Student: The target is lumazine-binding protein.

Target sequence: MALKKLSLGALWLFSNLGMAQTAQDTLAIKQVALDYIEAQHKVNPQQMERALHPRMVKRTFWKDKATGKDYLRETSTESMVLLAESYNKKGDAFPPHPKKDVILLDVSSRTASVKLIANEWIDYMHIVKLNGTWKLVNVLWQFNDVRQH

Starting minibinder: MSAEERAYYATADPASYEGDLEQQREIVRLAKIKDRDERLAALRRYRKEKIGIDTDDIPPERFLNIVEVFAKHWAKKDKKRRAATGEPPADE

Folding the sequences together gives this model.
């Protein structure tokens, strides 16, 4: 009898704790994507370094001009941190109010799939919770060439 | 080149290829050329001919800013590596 009465209270507590944890994770995942793009807007390599796992790789398709053939082009965490310091160093690489739309495509307990829509780029992101911290581990990007974005 | 194509190449990062130690050292050396136009031409030529990355469509100041940051980073790493291995310091 005591177990059944406690089950309603335990369910309420469990549901509220689960919702609080899910909301905290959702905010943290969104912040990872925002740190990634805002670091470039603000010329903030430390913000980029906080968002990225050391083994993160950013990939896109690229065209070899000589052969016309496609290949994959990779950018490492180290390079992205340096790009955050350099890309907008003059302050003119982005419009005054750059687009930074974060769409959570799917969120699990320790993994997430996220789409970032920037003015020039569409970034598909995988974000992973490691040692209590969410980090960006994969980016697959292209130029934003779809009019509905 | 169209505006769309120019934007495509201008945001494609020439620094995404980090290169081997020999290539990093040469970019560090070329980044020290004092004359800006000579430095730009030498860096663009090296990237195209030795690394296979055409950078002509990247705005000159953005390209030079990127190279400056990367070259400083590579020079710092190479200084630590030489100190650890006993190799003499780099010449200019």
């Amino acid at each position: 009898m005591a177990l059944k009465k406690l089950s309603l209270g335990a369910l309420w507590l469990f549901s509220n704790l689960g919702m609080a944890q899910t909301a905290q994770d959702t905010l943290a995942i969104k912040q990872v994507a925002l740190d990634y793009i805002e670091a470039q807007h603000k010329v903030n390599p430390q913000q980029m370094e906080r968002a990225l796992h050391p083994r993160m790789v950013k990939r896109t398709f690229w065209k070899d001009k000589a052969t016309g053939k496609d290949y994959l082009r990779e950018t490492s965490t180290e390079s992205m941190v340096l790009l955050a310091e350099s890309y907008n160093k003059k302050g003119d690489a982005f419009p005054p109010h750059p687009k930074k739309d974060v769409i959570l495509l799917d969120v699990s307990s320790r993994t997430a799939s996220v789409k970032l829509i920037a003015n020039e780029w569409i970034d598909y992101m995988h974000i992973v919770k490691l040692n209590g911290t969410w980090k960006l581990v994969n980016v697959l990007w292209q130029f934003n060439d779809v009019r509905q974005h | 080149m169209s505006a769309e194509e120019r934007a495509y190449y201008a945001t494609a990062d020439p620094a995404s290829y980090e290169g081997d130690l020999e290539q990093q050292r040469e970019i560090v050396r070329l980044a020290k050329i004092k004359d800006r136009d000579e430095r730009l031409a030498a860096l663009r030529r090296y990237r195209k001919e030795k690394i296979g990355i055409d950078t002509d469509d990247i705005p000159p100041e953005r390209f030079l800013n990127i190279v400056e940051v990367f070259a400083k980073h590579w020079a710092k790493k190479d200084k630590k590596r030489r100190a650890a291995t006993g190799e003499p310091p780099a010449d200019e």

All structures and outcomes here are computed predictions, not measurements.

In the first step, would Y8I+V69S outcompete the starting design for the target?

Tutor: No, it is predicted to lose heavily, so the start remains the working design. Binder V69, on helix 4, rests against target L82, E85 and S86, while binder Y8 has no stable contact. The variant cannot be placed reliably. Small, polar serine probably covers that patch poorly, though Y8I may share the blame.

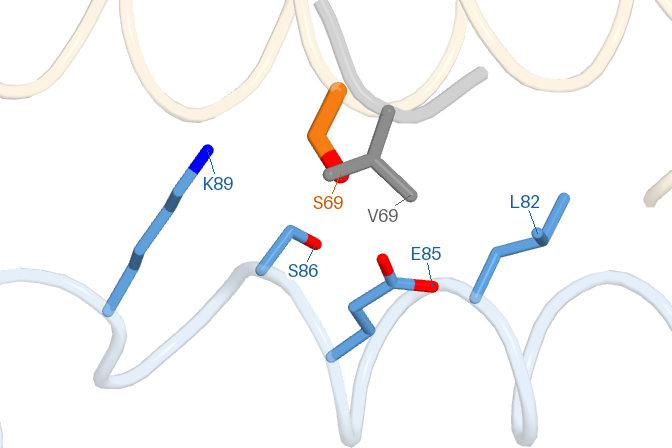
V69S overlaid on the earlier pose, with the old side chain gray, the new one orange, and target L82, E85, S86 and K89 blue. Each close-up shows one of several predicted models, with close polar atoms joined by dashes; some don't hold up in repeat predictions, and the text doesn't count them.

Student: Is T11S+N65D+E68A better, worse or a tie?

Tutor: Far worse in the prediction, with no convincing binding arrangement. Beforehand, binder T11 has no lasting contact, N65 lies against target K89, and E68 forms a salt bridge with that lysine. Alanine cannot keep the bridge, a possible cause that this step doesn't isolate.

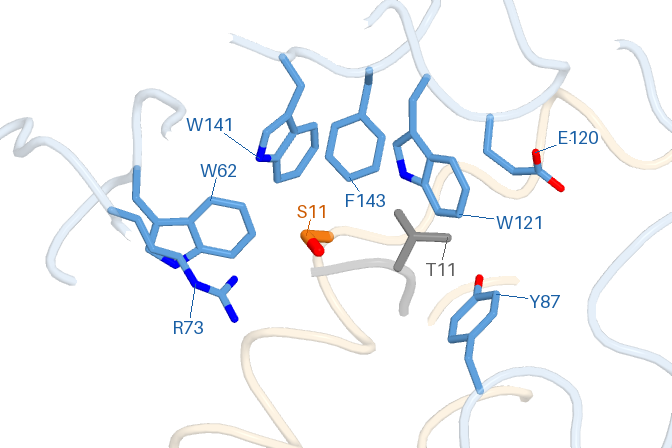
T11S, with target residues including W62, Y87 and W121.

Student: True or false: with T11D+F70L, the binder no longer binds as well as the working design.

Tutor: True, predicted binding is far poorer, and no clear pose emerges. Binder F70 covers target S79, L82 and L83. Leucine is also hydrophobic, but may fill that space less well than the ring. The new charge at binder position 11 could hurt too.

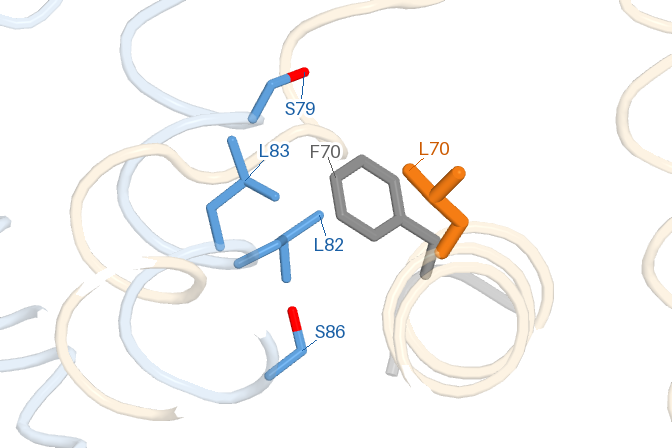
F70L overlaid on the earlier pose, beside target S79, L82, L83 and S86.

Student: Would E4K+Y9R bind less well?

Tutor: No, it is predicted to bind better, and becomes the working design. Neither original helix 1 residue engages the target steadily. Now K4 grazes target N144, and R9 sits near target K65, a like charge, which hardly explains a gain. The benefit may be indirect: binder E61 gains a salt bridge to target K90, while binder S16 and E18 settle against target L83 and S79, respectively.

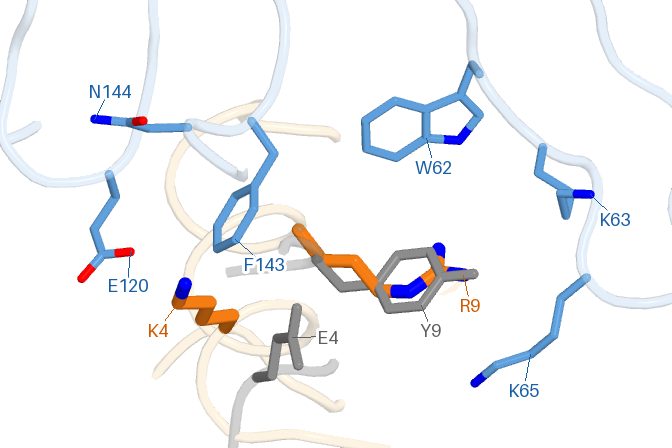
E4K+Y9R, with target residues including K65, E120, F143 and N144.

Student: Would T11S+E61R+N65Q outcompete this working design?

Tutor: No, it is expected to lose badly, and its placement is uncertain. In the working design, binder T11 meets target Y87 and W121, E61 pairs with target K90, and N65 touches target K89. Serine removes a methyl group beside aromatic rings, arginine puts positive charge by a lysine, and glutamine lengthens the side chain. Any of these might contribute.

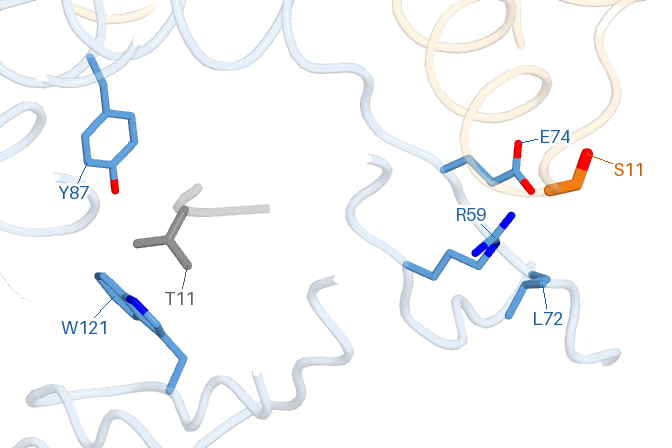
T11S overlaid on the earlier pose, with target residues including Y87 and W121.

Student: How would you tag Y8R: better, worse or tie?

Tutor: Better, as modelled, so it is kept. By now binder Y8 lies against target W62 and F143 and hydrogen-bonds to the backbone of target F61. R8 has no settled partner, and the binder shifts, losing its T11 and A12 contacts with target W121 and W62. Binder R9 also leaves target K65, possibly easing repulsion, but the contacts don't clearly explain the gain.

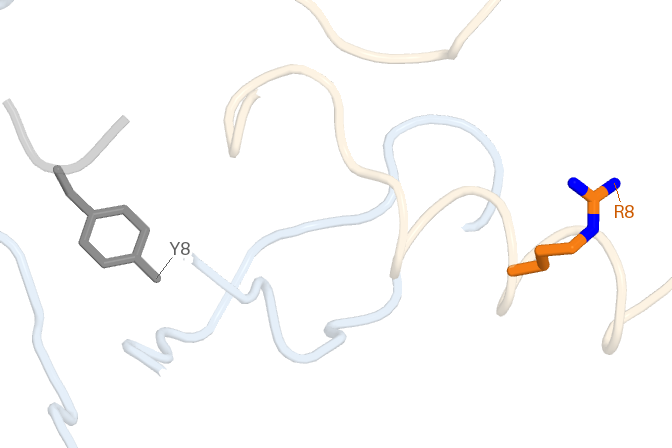
Y8R with the old binder overlaid on the new pose, and no target residue close enough to draw.

Student: True or false: I53N+N65H weakens binding relative to the working design.

Tutor: True, it is predicted to bind less well. Binder loop position 53 trades a faint contact with target Y71 for one with R73. H65 keeps target K89 and adds S86. The binder moves, bringing helix 1 against target F143 and N144, while binder I66 loses target L83 and V69 loses target E85. That helix 4 packing may matter more than the additions.

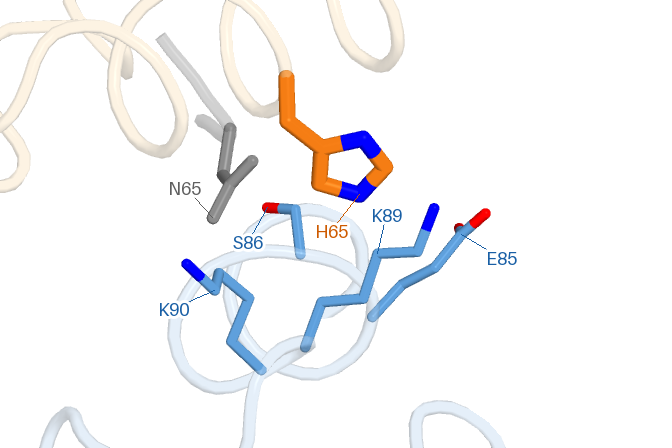
N65H beside target E85, S86, K89 and K90.

Student: Would D13P+S16T+N65D bind less well than the working design?

Tutor: No, predicted binding is far better, and all three substitutions carry forward. Binder D65 still touches target K89 and adds a salt bridge to K90, a natural pairing for an acid. P13 drops the aspartate's faint contacts with target Y71 and R73, while T16, like the serine, skims target E74. In the shifted pose, binder A15 and Y17 form backbone-to-backbone hydrogen bonds with E74, and Y17 meets target T75. No substitution earns sole credit, and N65D also appears in an earlier losing combination.

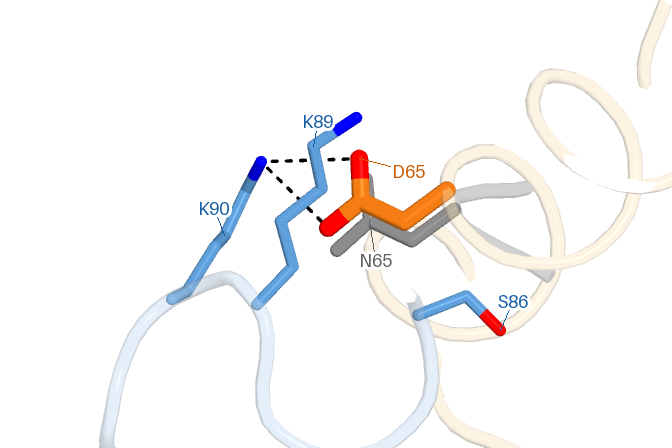
N65D beside target S86, K89 and K90.

Student: Would E68Y+V69A outcompete that design?

Tutor: No, it is predicted to fall far behind, without a dependable pose. Binder E68 only brushes target K89 by now, but V69 still covers target L82, E85 and S86. Both variants that shrink this valine fare badly, suggesting its bulk matters, although neither changes it alone.

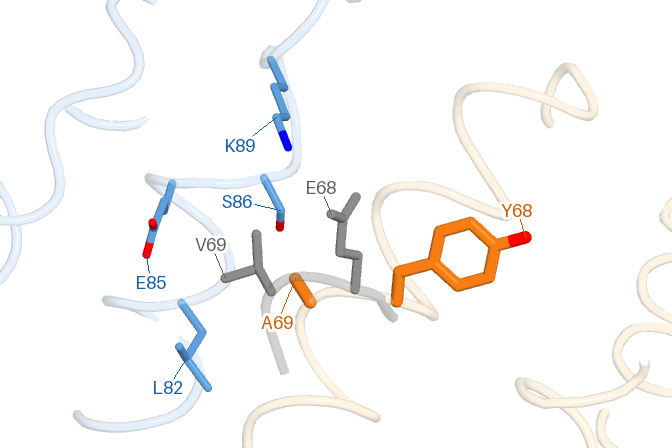
E68Y+V69A, with target L82, E85, S86 and K89.

Student: Better, worse or tie for A41R+K80A?

Tutor: A predicted tie, so the working design stays. These binder positions, on helices 3 and 4, have no persistent target contact before or after, which fits the result.

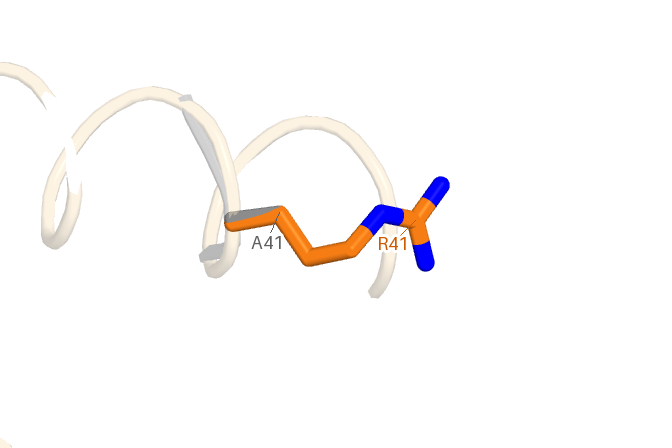
A41R, with no target residue near enough to draw.

Student: True or false: with Q23E, the binder no longer binds as well.

Tutor: True, modelled binding is weaker. Neither side chain at this helix 2 position engages the target. Yet the pose changes, and binder A15 and Y17 lose their backbone bonds to target E74, along with Y17's contact with target T75. The contacts don't show how the added charge causes this.

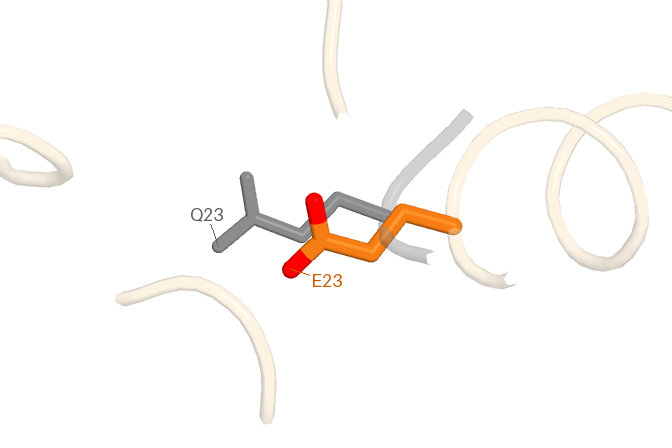
Q23E, with no target residue within drawing range.

Student: Would Q23E+R47Y+E92Q bind less well than the working design?

Tutor: Yes, less well, by prediction. None of these binder positions holds the target before or after. The binder again shifts and loses the same contacts with target E74 and T75. New packing between binder P14 and target W62 apparently doesn't compensate.

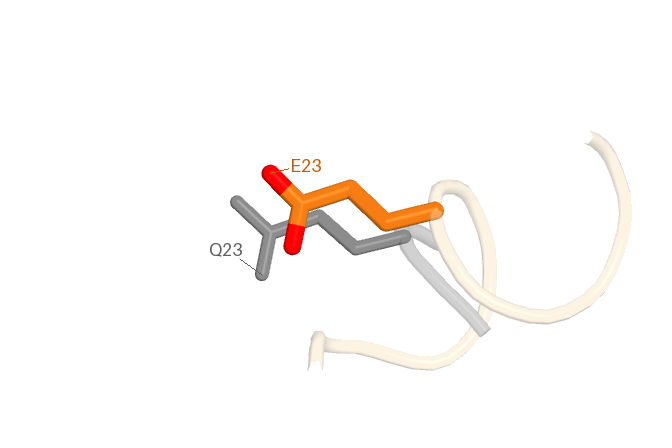
The Q23E site, with no target residue close enough to show.

Student: Would P14F+Q23E outcompete the working design?

Tutor: Yes, it is predicted to, and both substitutions are kept. Binder P14 grazes target L72, whereas F14 has no regular partner. Those E74 and T75 contacts vanish again, but this time the shift brings binder R8 against target A93, P95 and E120. Since Q23E alone loses, P14F seems to make the difference, perhaps because replacing a rigid proline lets helix 1 settle differently.

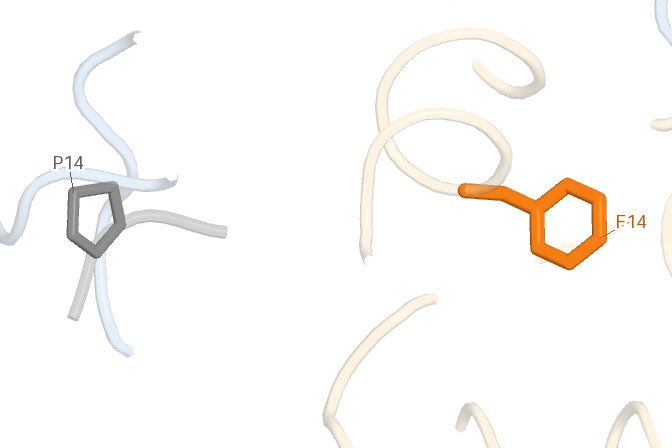
P14F with the old binder overlaid on the new pose, and no target residue near enough to show.

Student: Which tag fits R47Y+K80A: better, worse or tie?

Tutor: Better, as computed, making it the working design. Neither position has a stable target contact, old or new, but the backbone of binder A12 gains a hydrogen bond to target Y87. The effect looks indirect and may depend on context, since each substitution appears earlier in a combination that brings no gain.

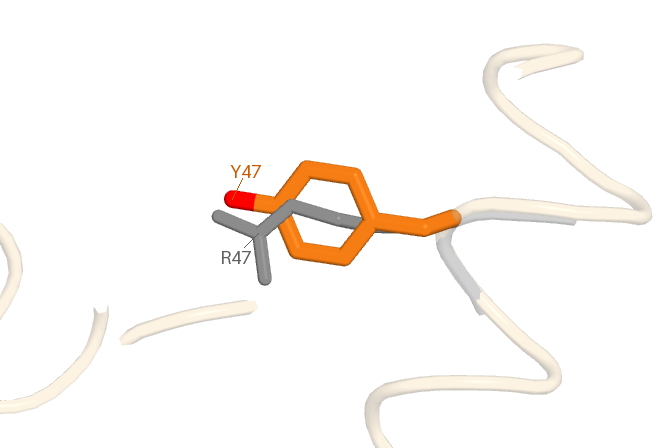
R47Y, with no target residue close enough to draw.

Student: True or false: E61I leaves the binder binding less well.

Tutor: False, it is expected to bind about as well, and is not adopted. Isoleucine leans on target K90 just as glutamate does, and binder T16 gains a hydrogen bond to target R73. The charge at binder position 61 seems dispensable here, perhaps because D65 now pairs with K90.

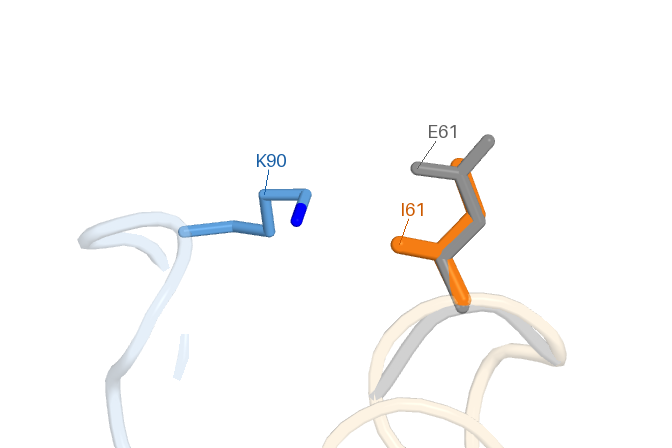
E61I beside target K90.

Student: Which design is best overall?

Tutor: The one carrying E4K+Y8R+Y9R+D13P+P14F+S16T+Q23E+R47Y+N65D+K80A. It is predicted to bind far better than the start, with a confidently modelled interface.

Its sequence: MSAKERARRATAPFATYEGDLEEQREIVRLAKIKDRDERLAALRRYYKEKIGIDTDDIPPERFLDIVEVFAKHWAKKDKARRAATGEPPADE

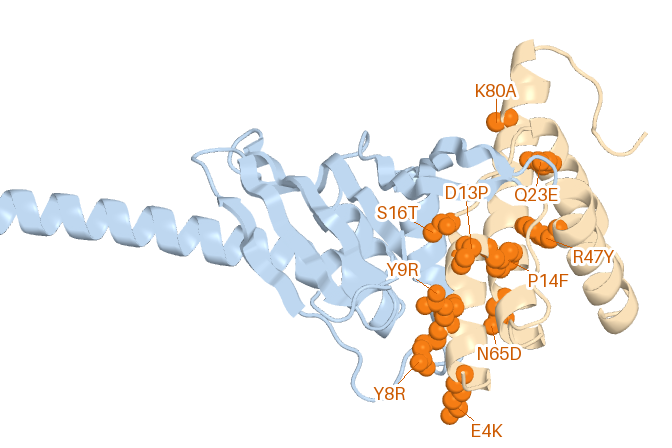
The whole final complex, with the target pale blue, the binder pale orange, and side chains that differ from the start as orange spheres.

Student: What does this target want from a binder?

Tutor: The predictions favor a hydrophobic face on helix 4, with binder I66, V69 and F70 covering the target helix around L82, L83, S86 and Y87. Complementary polar groups flank it: binder H73 and K77 meet target E78, D65 pairs with target K90, and R62 with target D92.

On helix 1, the favored design has arginines at 8 and 9 against target E120, small T11, A12 and A15 by target Y87, and P13 on target W62 and F143. Binder T16 and the loop residue E18 supply hydrogen bonds along target T75, S76 and S79.

The predictions argue against shrinking binder V69 or F70, replacing T11 with serine or aspartate, or putting positive charge by target K90, though each warning comes from combined substitutions. They also favor judging positions outside the interface in context, because changes there can move the whole binder.